Editing a minibinder against a bacterial cytoplasmic protein

The target was a bacterial cytoplasmic protein, or possibly one domain of it: MDKYDLTAAHEAARFNRDVLEKNSKCGCFYCLKIFSPAEIEEWCPEQDEDEEVTAICPYCGIDAILPESADYPLTDEFLGAMQERWF

The starting minibinder was: QKYAAEILALLRDRKSAREIMEKAAEASGSIGYEVLNEKYFDKYFEEFRKNGEATVRENGLGNLSPKEVLKSKPFQKWLMSFLRRVRKEIRKQQ

However plausible they sound, the structures and binding effects described here were all computed, not measured.

The first mutant carried S30D, and predicted binding went down. In the parent, meaning the best design so far, loop residue Ser30 lay against target Cys44 and hydrogen-bonded to target Asp63. The mutant could not be placed reliably, perhaps because its new carboxylate was repelled by Asp63.

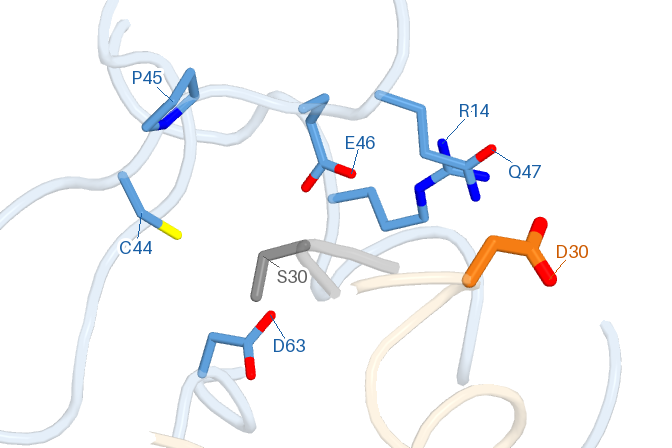
S30D is overlaid on the parent's pose near Cys44, Glu46 and Asp63, with the old side chain gray, the new one orange and these target residues blue. Each close-up shows one of several predicted models, with close polar atoms joined by dashes; a bond that most other predictions lack is treated as absent in the text.

With G32N present, the binder's modelled grip held. Neither glycine nor asparagine made a lasting contact from this loop position. Elsewhere, binder Glu26 gained a backbone hydrogen bond to target His10 and binder Arg84 met target Cys44, without evident benefit. The parent stayed.

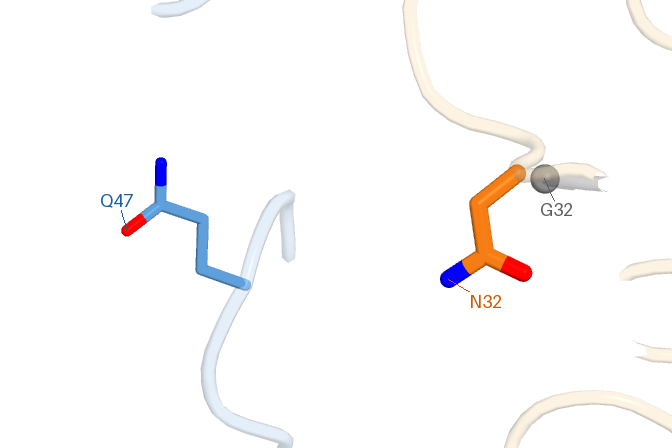
G32N is shown beside target Gln47.

The mutant combining E26R and M80L seemed, in the prediction, to bind less strongly than the parent. Glu26, in the binder's second helix, had rested on target Trp86, and Met80, in its fifth, on target Ile62. No dependable complex emerged, and the blame could not be divided between the edits.

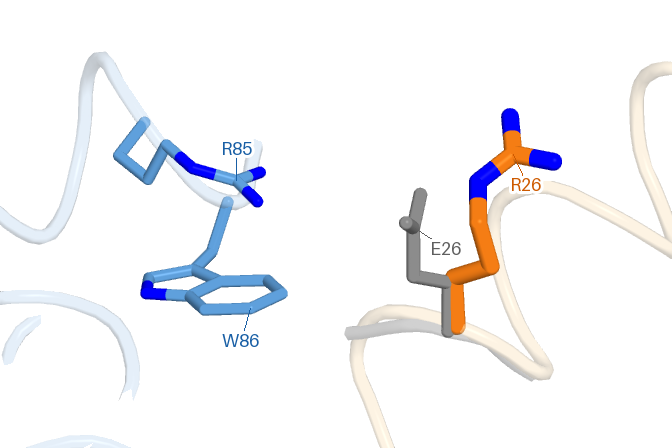
E26R is shown with target Arg85 and Trp86.

The S72Q and Q76R mutant was expected to bind less avidly than the parent. Both original residues had engaged target Tyr30, loop residue Ser72 through a backbone hydrogen bond and fifth-helix Gln76 through packing. Longer side chains may have crowded that tyrosine, but the mutant's placement was too uncertain to tell.

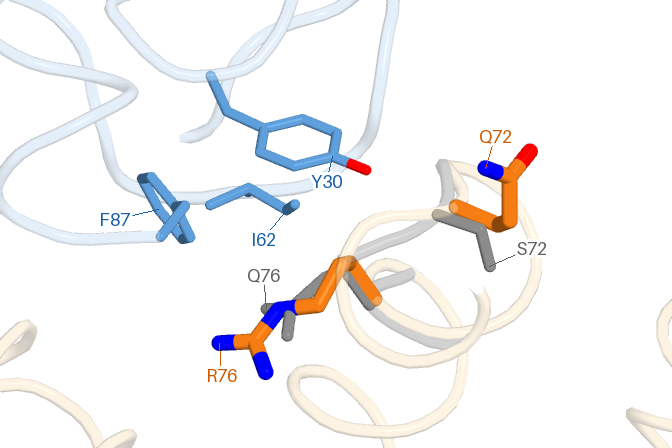
S72Q and Q76R are overlaid on the parent's pose near target Tyr30, Ile62 and Phe87.

When G29H and R84H were made, predicted recognition deteriorated. Binder loop residue Gly29 had only grazed the target, whereas fifth-helix Arg84 had hydrogen-bonded to the backbone of target Gly61 and formed a salt bridge with Asp63. Histidine, shorter and mostly neutral, would replace that arginine poorly, though with paired edits and no trustworthy structure this remained a guess.

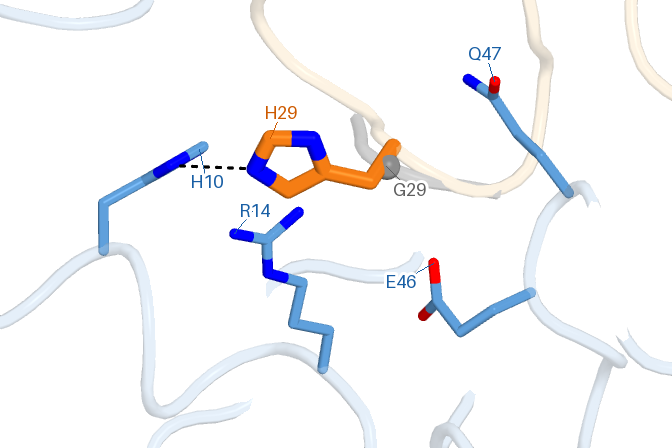
G29H is shown among target His10, Arg14, Glu46 and Gln47.

If you made G32L and R84F, computed binding fell. The binder's Gly32 had no regular contact to lose, while phenylalanine could offer neither the charge nor the hydrogen bonding of its Arg84. No convincing pose appeared, and suspicion again fell on the missing arginine, although it was never edited alone.

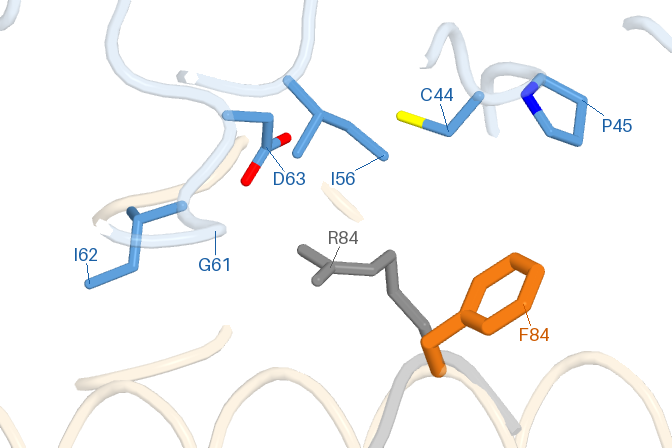
R84F is overlaid on the parent's pose near target Cys44, Gly61 and Asp63.

With E26K in place, the predicted hold was about the same. The binder's glutamate had leaned on target Trp86; the lysine instead made a backbone hydrogen bond to target His10, and binder Arg91 gained a bond to the backbone of target Gln47. A negative charge at position 26 thus seemed dispensable, but the edit was not kept.

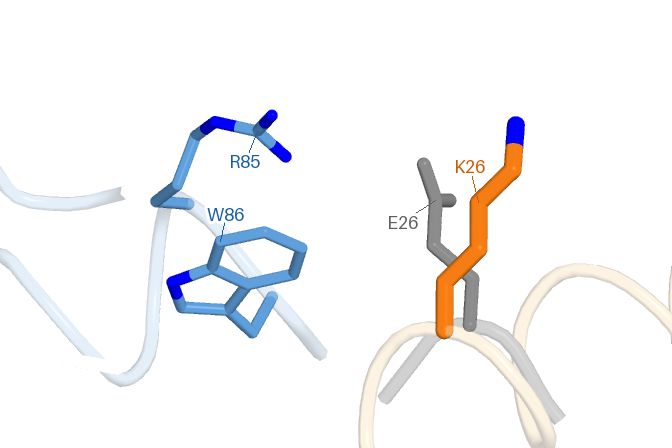
E26K is shown with target Arg85 and Trp86.

The K77I mutant appeared, as modelled, to bind about as strongly as the parent. From the fifth helix, lysine and isoleucine both pressed against target Cys60, suggesting that a stretch of hydrocarbon sufficed for this contact. The parent was retained.

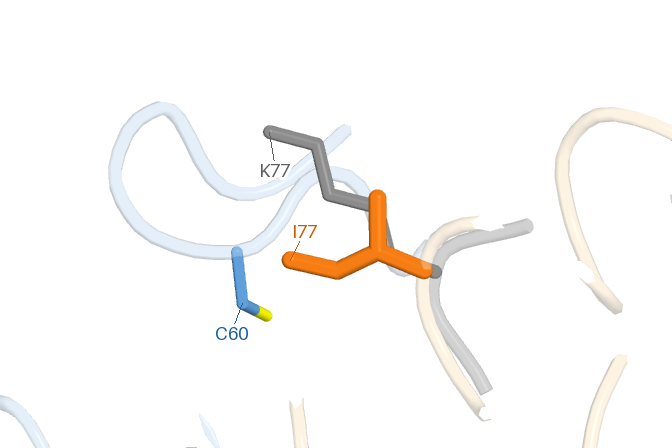
K77I is shown beside target Cys60.

The K23L and S72I mutant was predicted to bind less avidly. Lys23, in the binder's second helix, had merely brushed target Trp86 and Phe87, and its Ser72 had made the backbone bond to target Tyr30. A branched isoleucine might have strained the loop, or the lost charge might have mattered; no reliable structure was available to decide.

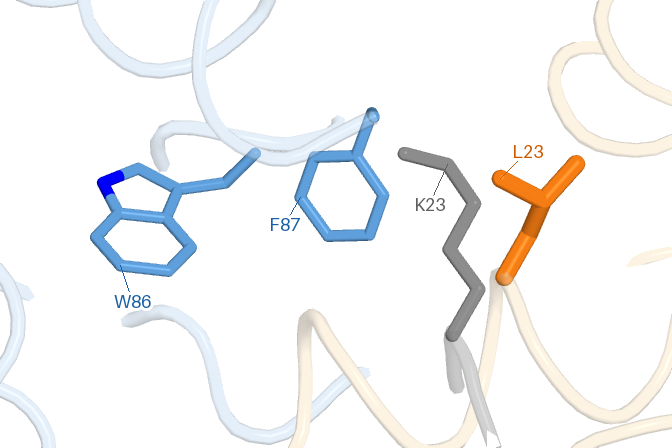
K23L is shown with target Trp86 and Phe87.

When G29F and Q76V were made, computed recognition continued largely unaltered. The binder's new Phe29 lay against target His10 and Arg14, and its Val76 kept the contact with target Tyr30 while reaching Phe87. The extra packing brought no net gain, for reasons the contacts did not reveal, and neither edit was carried forward.

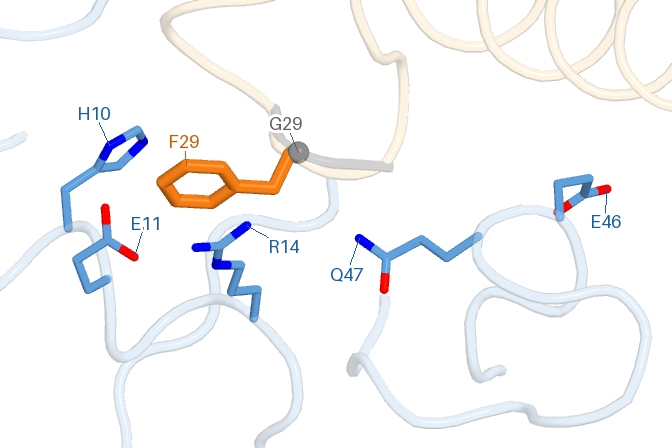
G29F is shown among target His10, Glu11 and Arg14.

If you made K71W, predicted binding stayed put. This fourth-helix position kept its backbone bond to target Tyr30 and its contact with Phe87, but traded a salt bridge with target Glu84 for packing against Tyr30 and Gln83. Meanwhile binder Lys73 lost its hold on Tyr30. Gains and losses plausibly cancelled, and the parent stood.

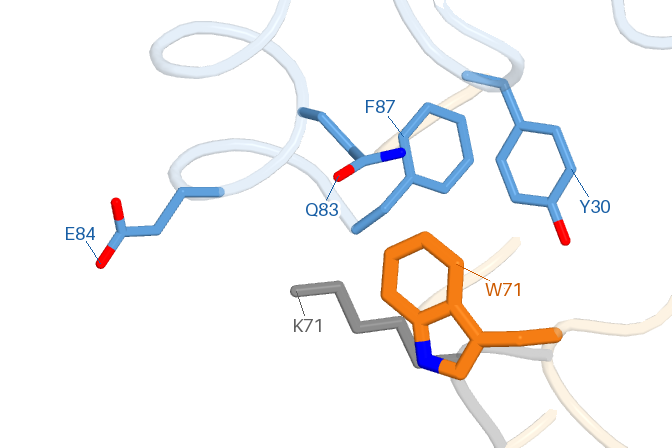
K71W is shown with target Tyr30, Gln83, Glu84 and Phe87.

With K23E present, the modelled hold loosened. The light touch of binder Lys23 on target Trp86 and Phe87 hardly explained why the mutant found no settled pose. Still, both mutants lacking this lysine had fared worse, so its positive charge may have suited the acidic target or steadied the binder's own helix.

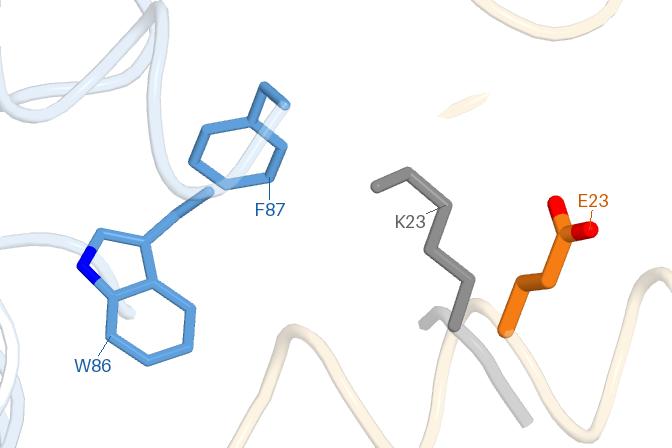
K23E is shown with target Trp86 and Phe87.

The M80F mutant seemed, by prediction, to bind more strongly than the parent. Binder Met80 had rested on target Ile62; phenylalanine kept that contact and also reached target Phe87. Its broad, rigid ring probably filled the space between these hydrophobic side chains better than flexible methionine had. This mutant became the parent.

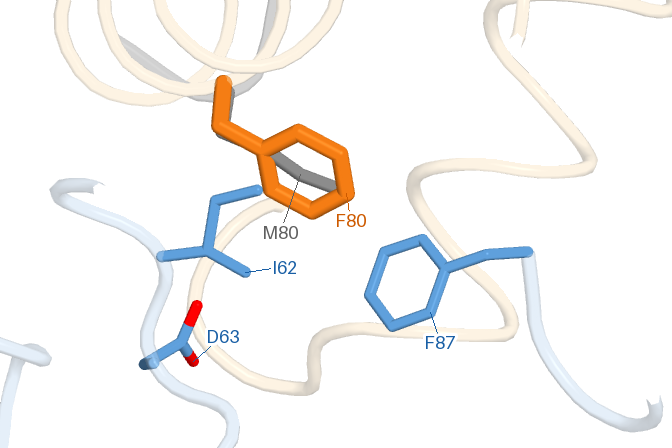
M80F is shown among target Ile62, Asp63 and Phe87.

The G32L and K73Y mutant was expected to bind about as well as this new parent. Binder Leu32 found no steady partner. In the fifth helix, Tyr73 preserved the lysine's backbone bond to target Tyr30 and its packing against Tyr30 and Cys60, but lost the hydrogen bond to the backbone of target Tyr59. That bond appeared expendable, and neither edit was kept.

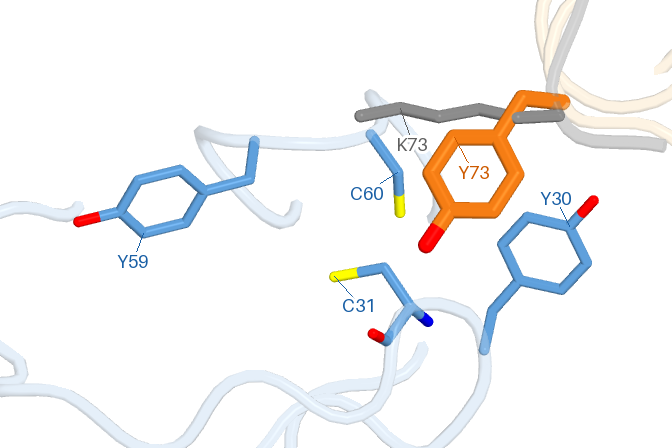
K73Y is shown with target Tyr30, Cys31, Tyr59 and Cys60.

When G29Y and S30L were made, predicted recognition improved greatly. Where glycine had scarcely reached the surface, binder Tyr29 lay against target His10, Glu11 and Arg14 and hydrogen-bonded to His10 and Glu11. Binder Leu30 bonded to target Asp63 through the backbone instead of serine's hydroxyl, and extended its packing from Cys44 to Glu46, Thr54 and Asp63.

The loop apparently fitted the target more fully, outweighing a lost salt bridge between binder Arg91 and target Asp50. Neither edit was tried alone, so the credit belonged to the pair, and both joined M80F in the parent.

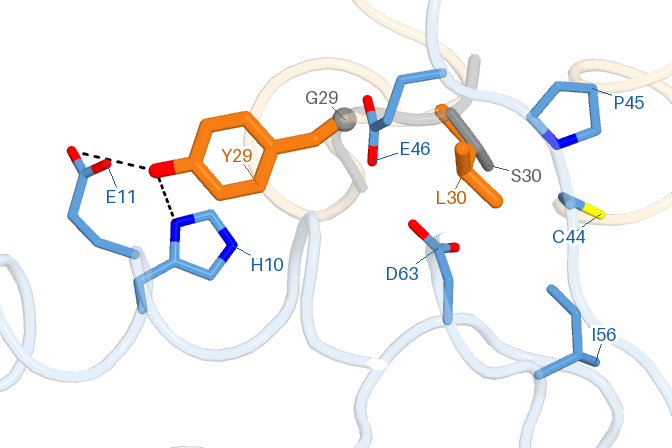
G29Y and S30L are shown among target His10, Glu11, Cys44, Glu46 and Asp63.

If you then made K43E and K77R, computed binding went up. Position 43, in the binder's third helix, had no stable target contact before or after. Binder Arg77 still lay on target Cys60 and added a hydrogen bond to the backbone of Tyr59, while binder Arg87 gained one to the backbone of target Glu46. Arginine's long reach offered a plausible explanation, though an indirect effect of K43E could not be excluded. Both edits were carried forward.

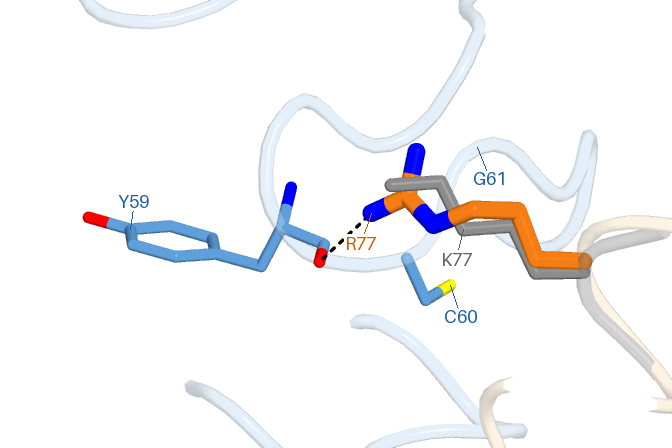
K77R is shown with target Tyr59, Cys60 and Gly61.

With L30F and K73Q present, the predicted hold loosened sharply. Binder Phe30 touched target Cys44 and Pro45, giving up leucine's contacts with Glu46, Thr54 and Asp63, including the backbone bond. Binder Gln73 held on to target Tyr30 but let go of Cys60 and Tyr59. Binder Ala27 also left target Trp86, and binder Arg87 lost its bond to target Glu46. Since position 73 had tolerated tyrosine, an ill-fitting ring at position 30 seemed the likelier cause.

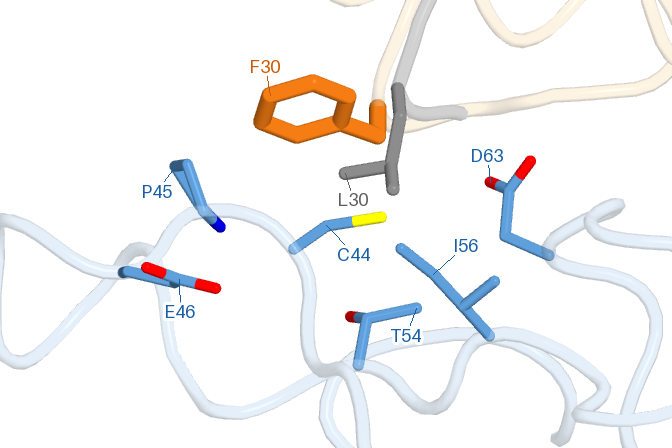
L30F is shown among target Cys44, Pro45, Glu46, Thr54 and Asp63.

The K73G mutant appeared, as modelled, to bind about as strongly as the parent. Glycine retained only the backbone bond to target Tyr30, losing the packing against Tyr30 and Cys60 and the bond to Tyr59; binder Leu30 also lost its backbone bond to target Asp63. The lysine side chain thus seemed to matter little, which strengthened the suspicion against L30F. The edit was not kept.

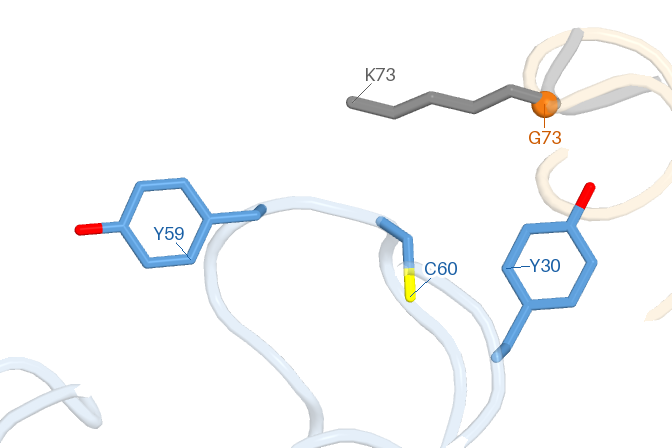
K73G is shown with target Tyr30, Tyr59 and Cys60.

The best design overall carried G29Y, S30L, K43E, K77R and M80F. Its interface was modelled with confidence, and it was predicted to bind far better than the starting design. Its sequence was: QKYAAEILALLRDRKSAREIMEKAAEASYLIGYEVLNEKYFDEYFEEFRKNGEATVRENGLGNLSPKEVLKSKPFQRWLFSFLRRVRKEIRKQQ

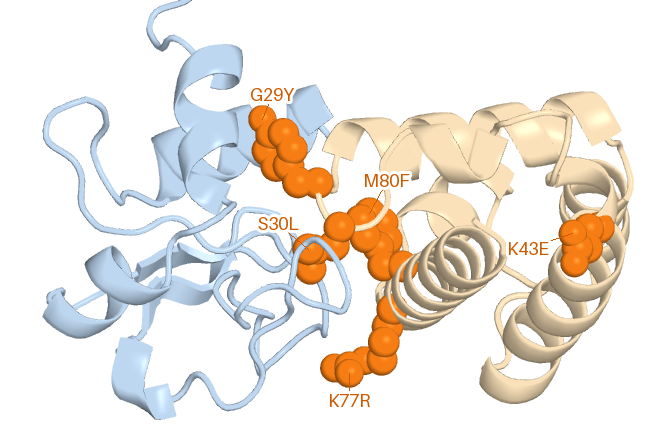
The final complex is shown with the target pale blue, the binder pale orange and the side chains changed from the start as orange spheres.

So what did this target want from a binder? The predictions favored a well-filled loop, with tyrosine at binder position 29 against target His10, Glu11 and Arg14, together with leucine at 30 among target Cys44, Glu46, Thr54 and Asp63. Along the binder's fifth helix, they favored an aromatic ring at 80 spanning target Ile62 and Phe87, arginine at 77 reaching the backbone of target Tyr59 (tested only alongside K43E), and the original arginine at 84 pairing with target Asp63. Binder residues 71 to 73 held target Tyr30 through backbone bonds, and the side chains at 71 and 73 had room to vary.

The predictions argued against acidic residues at binder positions 23 and 30. Less certainly, because the edits came in pairs, they also argued against a bulky ring at 30 and against replacing the binder's Ser72 or Arg84. Added bulk and added contacts were not enough in themselves; a side chain apparently had to suit the shape and charge of the patch it faced.